Engineer: The target is the protein TonB from Mucilaginibacter, possibly just one domain of it: MKRILSAAMFIMGALATKAQTTDTTKAKDPVFTSVEQVPVFPGGLQKLAILIHENFKYPKGDTIEGRVYVVFVVEKDGSLSDLKIAKSLSKATDTEALRLIKMTSPWQPGMRGGQPVRVQYALPINFKRSH

The starting design is a 94-residue minibinder: ETSKGTITVEVEKRKGYREEFVLVFFDLDPNDKDVAVLDADPKIKGNKYKVEANVSGLPAGDYLVQVIYEYAEDDDDDDVDFFDALFFFIRLEQ

Here is the predicted structure of the unmutated complex.
Amino acid sequence: MKRILSAAMFIMGALATKAQTTDTTKAKDPVFTSVEQVPVFPGGLQKLAILIHENFKYPKGDTIEGRVYVVFVVEKDGSLSDLKIAKSLSKATDTEALRLIKMTSPWQPGMRGGQPVRVQYALPINFKRSH
Amino acid sequence: ETSKGTITVEVEKRKGYREEFVLVFFDLDPNDKDVAVLDADPKIKGNKYKVEANVSGLPAGDYLVQVIYEYAEDDDDDDVDFFDALFFFIRLEQ
Repeated sequence: MKRILSAAMFIMGALATKAQTTDTTKAKDPVFTSVEQVPVFPGGLQKLAILIHENFKYPKGDTIEGRVYVVFVVEKDGSLSDLKIAKSLSKATDTEALRLIKMTSPWQPGMRGGQPVRVQYALPINFKRSH
Repeated sequence: ETSKGTITVEVEKRKGYREEFVLVFFDLDPNDKDVAVLDADPKIKGNKYKVEANVSGLPAGDYLVQVIYEYAEDDDDDDVDFFDALFFFIRLEQ
């Protein structure tokens, strides 16, 4: 299934498709200026959304609503690392968001030059009481 | 020194978009791994959303940007929070 929105809509988007993150080692790794392929959850983002929805557990006794943004690294082998909260709601919601993201491993890694590379990724987890 | 101004991204309008757009900025010249999450203000222009984000306050430098936008697949599917993501590079100046 193809989810490509019009590339003609992004003047900066065309330039941005070539971005990569590098390892944090002391060795001088080049800063990647492009990403040929971003990380992919197997089955695509629609399947990912359904998986999150089906496993979602609203924290008991918490009434706060909003979105938690979790950031992480998709490693070269598709495992997830460096999970952290980029935008928090509450401790309980943040804990649930991290649980949900961890269960999505593994992903298909990002690619550059035919090689897997480490790429950062962000996911929203929406906490709504009327679920 | 921080960046100034706004950036604009155009996204094809899709039925069911919730018009709550977020841009996540990953700094490519690694420091202590701060990540900026900025709300964006969409405007409808024909068959597109014109999405603006205020980047005045981000350090100058190179960024990987992820645009996140949510939608419902169908009127009866609003229980599931579907989303799309797009990635691009930007260099923020002064």

What does the site look like?

Analyst: Target strands present Y69, V71 and the stretch from V119 to N126, with positively charged R67, K87 and K128 nearby. Beside them lie a helical patch running from L45 to H53 and a loop carrying T33 and S34. All structures and changes in binding here are predictions, not measurements.

Engineer: Each candidate is compared with the template, the best design so far, and swap positions refer to the binder. What about V to M at position 35, V to Y at 37, E to M at 70 and D to Y at 81?

Analyst: That is a large predicted loss, with no reliable bound arrangement. In the template, strand residues V35 and V37 rest on target V71 and Y69, while E70 and loop residue D81 form salt bridges with target R67 and K128. Crowding and lost charge pairing could both contribute.

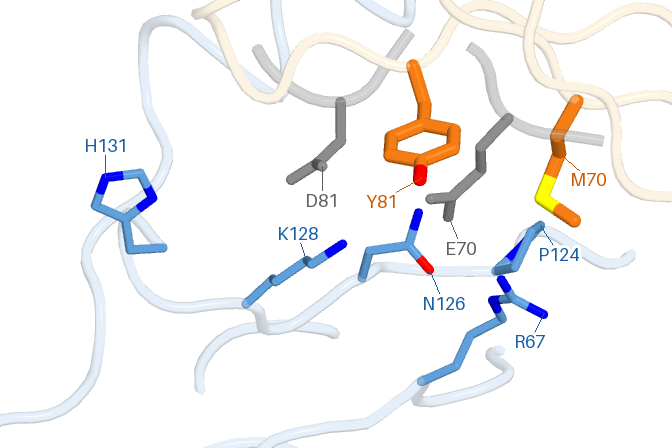
E to M at 70 and D to Y at 81 near target R67, N126 and K128, with old side chains gray, new ones orange and target residues blue. Dashes in these pictures mark polar contacts in a single prediction; only those that persist from model to model count as bonds in the text.

Engineer: And V to E at position 11 with F to S at 83?

Analyst: The modelled interface deteriorates sharply, leaving the binder's placement uncertain. Both are strand residues: V11 touches target F10, and F83 sits against target L45, L123 and P124. Polar replacements probably suit these greasy surfaces poorly.

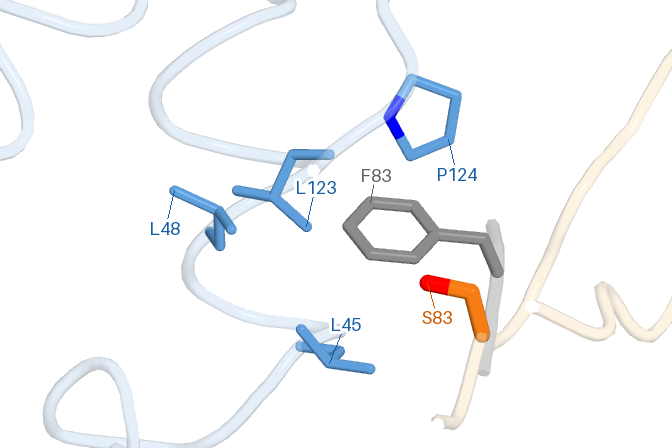
F to S at 83 beside target L45, L48, L123 and P124.

Engineer: Take Y to F at position 17, E to W at 20, E to L at 73 and F to T at 82.

Analyst: By the model, it is much less likely to bind. Strand residue 82 gives up packing on target Q46, A49 and I50 for a hydrogen bond to the L45 backbone. W20 lies against target R67 and Y69 but loses the R67 salt bridge. In the loops, L73 meets target Q46 and F17 stays clear. The binder shifts, and its V80 leaves target I50, so the new contacts apparently fail to repay the old.

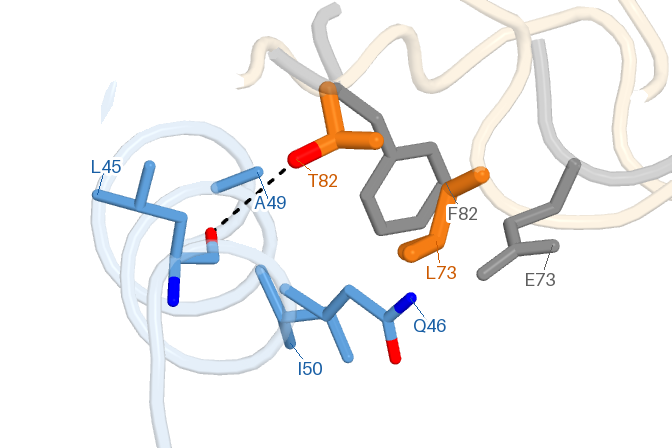
F to T at 82 and E to L at 73 near target L45, Q46, A49 and I50, with the old binder overlaid on the new pose.

Engineer: How do E to R at position 10 and V to L at 11 fare?

Analyst: They give a predicted loss. On the binder's first strand, position 10 only grazes the target either way, while L11 loses valine's contact with target F10 as the binder moves. Such sparse contacts explain little.

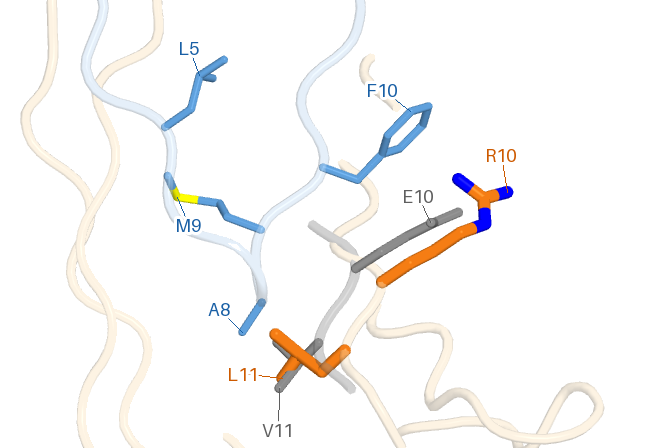
E to R at 10 and V to L at 11 near target M9 and F10.

Engineer: Consider V to L at position 24, V to I at 35, L to F at 64 and F to H at 82.

Analyst: The predicted loss is large, and no dependable pose emerges. The template's V24 and V35 fit against target A122 and V71, and L64 skims target V119. Larger strand residues may crowd the fit, or polar histidine may serve the helix worse than F82.

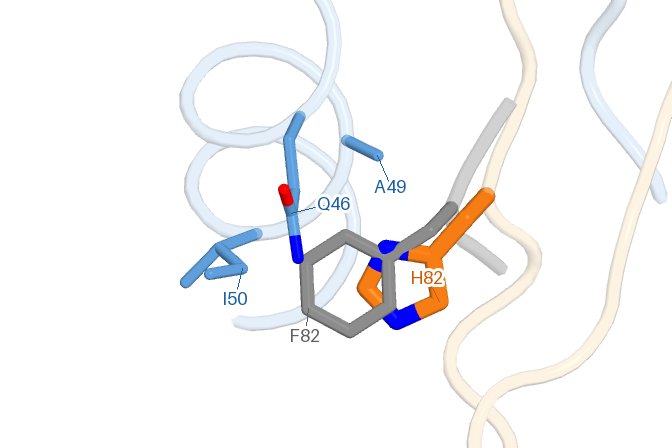
F to H at 82 beside target Q46, A49 and I50.

Engineer: What of Y to L at position 69, Y to S at 71, F to Y at 82 and F to I at 88?

Analyst: This candidate is far less likely to bind, by the model, which cannot place it with confidence. In the template's strands, Y71 hydrogen-bonds to target Q46 and F82 covers the same helix. The binder's Y69 and F88 have no stable target contact but might support its fold. No single swap can be blamed.

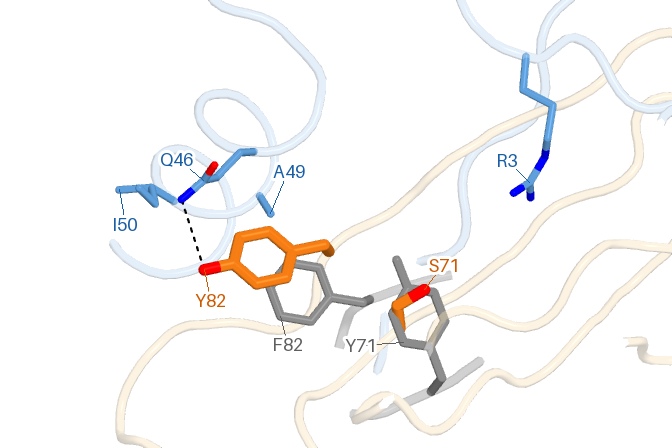
F to Y at 82 and Y to S at 71 near target Q46, A49 and I50.

Engineer: Suppose we swap Y to W at position 17, F to L at 26, K to Y at 33 and Q to Y at 66.

Analyst: The modelled interface deteriorates badly, without a trustworthy pose. The template's F26 spans target V71 and Q120 through A122, and Q66 hydrogen-bonds to the A122 backbone. Leucine offers less surface, and tyrosine probably cannot reproduce that bond. Of the loop residues, K33 makes a backbone bond to target K84, and Y17 has no lasting contact.

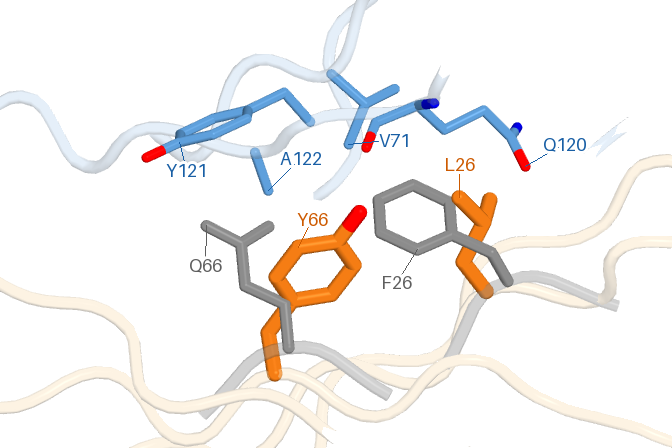
F to L at 26 and Q to Y at 66, overlaid on the earlier pose by target V71, Q120, Y121 and A122.

Engineer: What about L to F at position 64 with A to V at 85?

Analyst: The modelled interface improves, and this becomes the template. Both strand positions only brushed the target before. With a shift in pose, F64 now packs against target V119 and V85 against target L45. Extra hydrophobic bulk plausibly fills spare room, though the credit belongs to the pair.

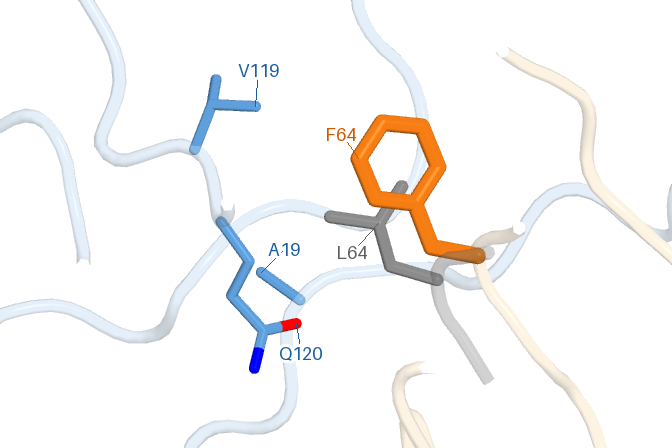
L to F at 64 near target V119 and Q120.

Engineer: Next come V to L at position 22, E to D at 70, D to E at 78 and D to V at 79.

Analyst: A large predicted loss follows, and the pose is unresolved. The template's V22 rests on target Y69, E70 pairs with target R67, and loop residues D78 and D79 make backbone bonds to target H53 and K128. Even similar side chains might upset the spacing or the loop's shape.

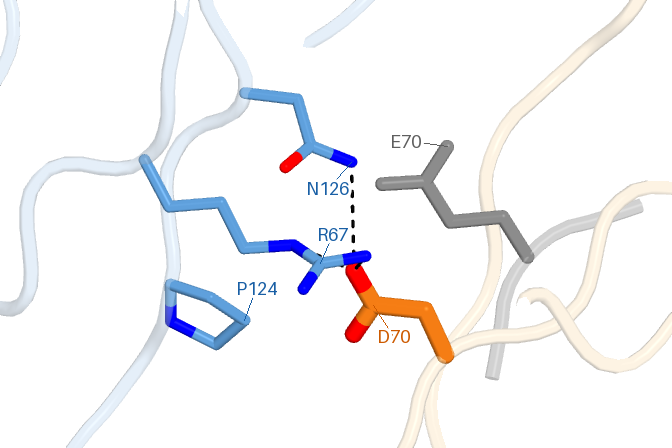
E to D at 70 near target R67, P124 and N126.

Engineer: And F to K at position 82 with L to Y at 86?

Analyst: That makes it much less likely to bind, by the model. K82 hardly reaches target Q46 and abandons A49 and I50, while its strand neighbor at 86 has no steady contact before or after. The binder moves and gains contacts elsewhere, but losing the ring against the helix is the likelier cause.

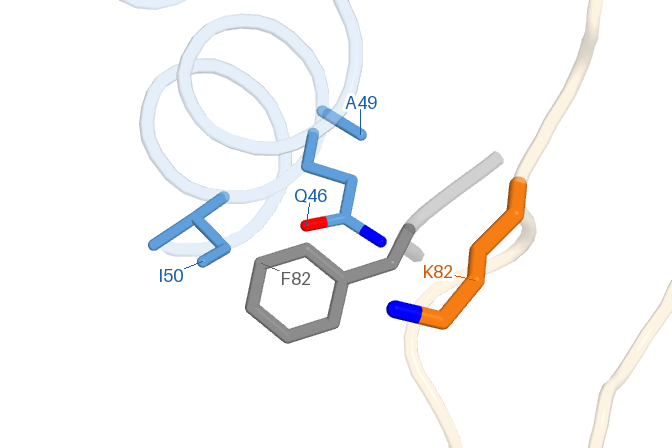
F to K at 82 beside target Q46, A49 and I50.

Engineer: How about V to Y at position 80, D to N at 81, V to N at 85 and L to Y at 86?

Analyst: The modelled interface deteriorates. In the loop, Y80 keeps target I50 and H53 but loses A49, and neutral N81 forfeits the K128 salt bridge and N126 hydrogen bond. N85 trades packing on target L45 for a hydrogen bond to Y121, and Y86 reaches target I11 and M12. The binder's F82 also slips off I50, so weaker coverage of the helix may contribute.

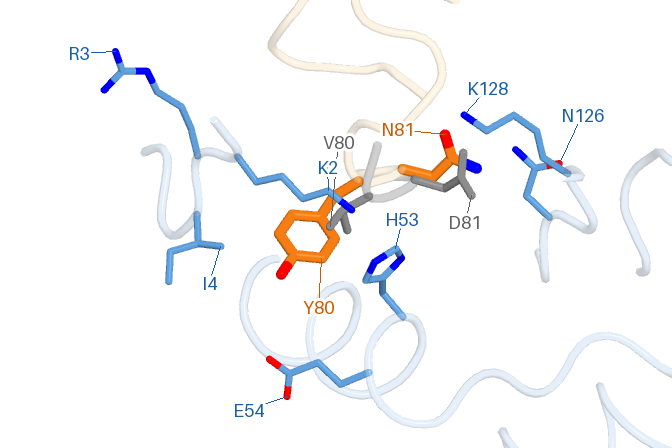
V to Y at 80 and D to N at 81 near target H53, N126 and K128, with the old binder overlaid on the new pose.

Engineer: Take E to D at position 73, F to M at 82, F to L at 83 and I to V at 90.

Analyst: It brings a heavy predicted loss, with no convincing placement. The template's E73 and I90 have little or no target contact, whereas F82 and F83 cover the target's helix and L123. The replacements remain hydrophobic at 82 and 83, suggesting that ring shape matters too.

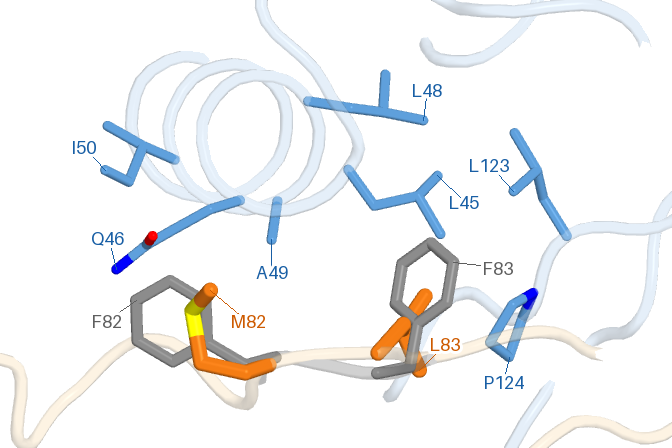
F to L at 83 and F to M at 82, overlaid on the earlier pose by target L45, A49, I50 and L123.

Engineer: What happens with E to K at position 19, F to L at 26, D to N at 39 and D to S at 62?

Analyst: By the model, the candidate is less likely to bind. Loop residue K19 brings positive charge near target K128. On the strands, L26 retains target V71 and Q120 but loses Y121, N39 reduces the K87 salt bridge to a hydrogen bond, and S62 drops a faint contact with target L15. Poorer charge matching and thinner packing are both plausible causes.

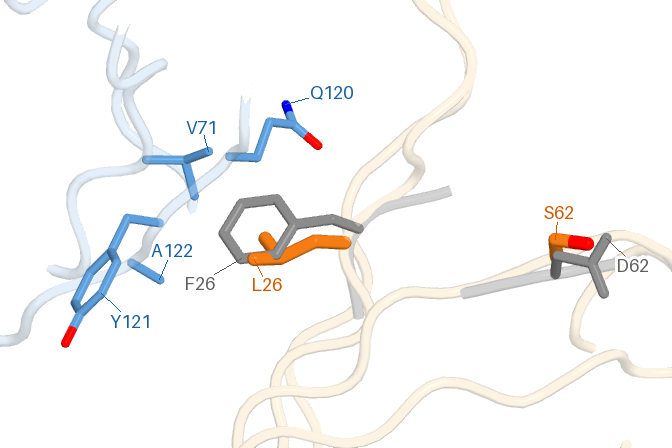
F to L at 26 and D to S at 62, with target V71, Q120, Y121 and A122 and the old binder overlaid on the new pose.

Engineer: Consider E to M at position 1, I to L at 7, L to Y at 86 and F to N at 89.

Analyst: That gives a predicted gain, and all four swaps enter the template. At strand position 89, phenylalanine lay against target T33 and S34; in the adjusted pose, asparagine hydrogen-bonds to the T33 backbone. An amide may suit this polar loop better. The other three make no steady target contact, though indirect effects remain possible.

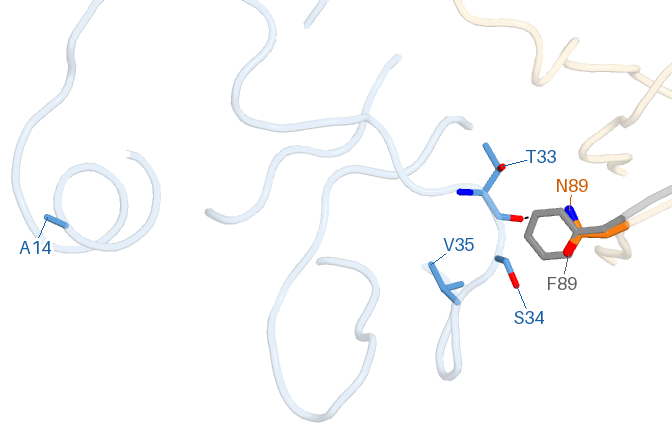
F to N at 89 beside target T33 and S34.

Engineer: And D to S at position 27, E to F at 70, D to E at 77 and V to Y at 80?

Analyst: Predicted binding is essentially unchanged, so the template stays. F70 loses the salt bridge but keeps packing on target R67 and P124 and adds Y69, while the binder's D81 picks up a salt bridge to R67. E77 loses a backbone bond to target K128, Y80 leaves target A49, and position 27 stays clear. The exchanges seem to cancel.

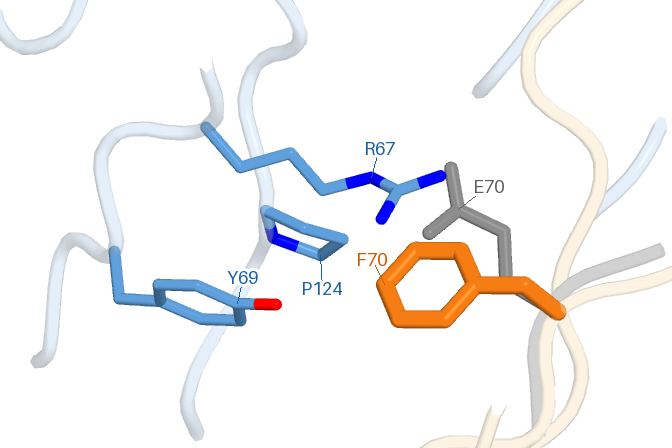
E to F at 70 by target R67, Y69 and P124, with the old binder overlaid on the new pose.

Engineer: What about Y to L at position 71 and F to Y at 87?

Analyst: The modelled interface deteriorates greatly. Strand residue 71 loses its light touch on target Q46, and Y87 keeps target V38 but leaves Y121. As the binder shifts, its E20, E70 and D77 also lose contacts. The added hydroxyl may fit poorly, but the swaps cannot be separated.

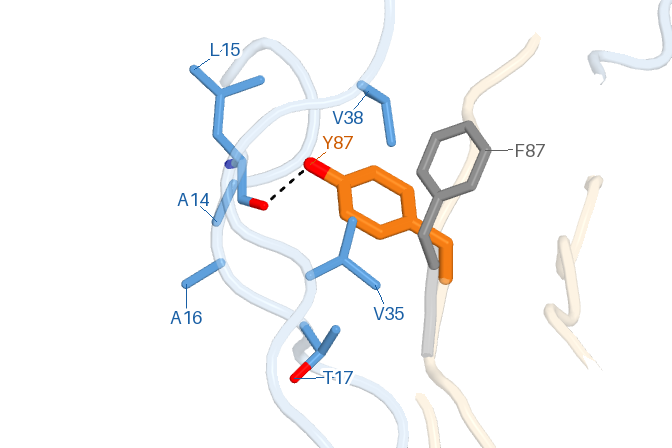
F to Y at 87 near target V35 and V38, with the old binder overlaid on the new pose.

Engineer: How do E to A at position 73 and F to R at 87 fare?

Analyst: They produce a predicted loss. A73 gives up a marginal contact with target Q46. R87 preserves packing on target V38 and Y121 and adds a hydrogen bond to Y121, but the binder's F26 and F64 come away from Y121 and V119. Arginine may be accommodated at its neighbors' expense.

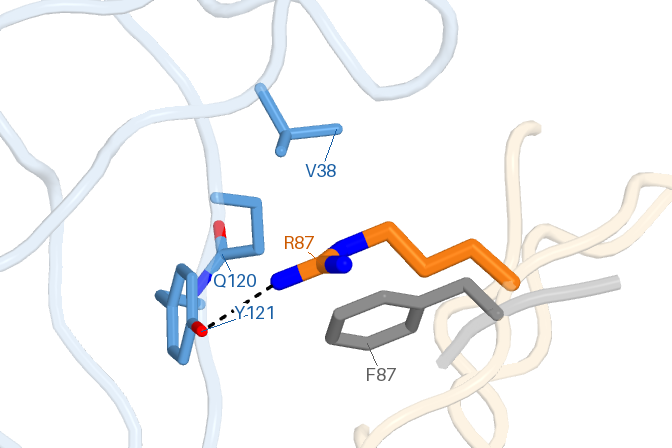
F to R at 87 beside target V38, Q120 and Y121.

Engineer: Which design comes out best overall?

Analyst: The current template, with a confidently modelled interface and a large predicted gain over the start. It carries E to M at position 1, I to L at 7, L to F at 64, A to V at 85, L to Y at 86 and F to N at 89: MTSKGTLTVEVEKRKGYREEFVLVFFDLDPNDKDVAVLDADPKIKGNKYKVEANVSGLPAGDYFVQVIYEYAEDDDDDDVDFFDVYFFNIRLEQ

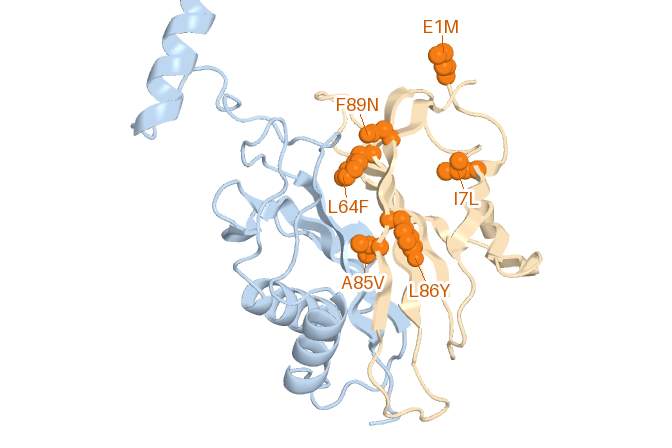
The final complex, with the target pale blue, the binder pale orange and side chains that differ from the start as orange spheres.

Engineer: So what does this target want from a binder?

Analyst: The predictions favor a hydrophobic face with polar edges, although swaps made in groups leave individual roles uncertain. Keep phenylalanine at binder positions 82 and 83 against the target helix, and at 26 and 87 around target Y121. Every candidate replacing one of those rings shows a predicted loss. Compact valines at 22, 24, 35 and 37, together with I68, cover the target strands, while F64 and V85 reach target V119 and L45.

At the edges, the model favors binder acids at 20, 39 and 81 facing target R67, K87 and K128, with Q66 and N89 hydrogen-bonding to the target backbone. Position 70 can be glutamate or, in one combination, phenylalanine. Avoid adding positive charge near target K128, enlarging the valines on the target strands, or trading hydrophobic packing on the helix for a lone hydrogen bond.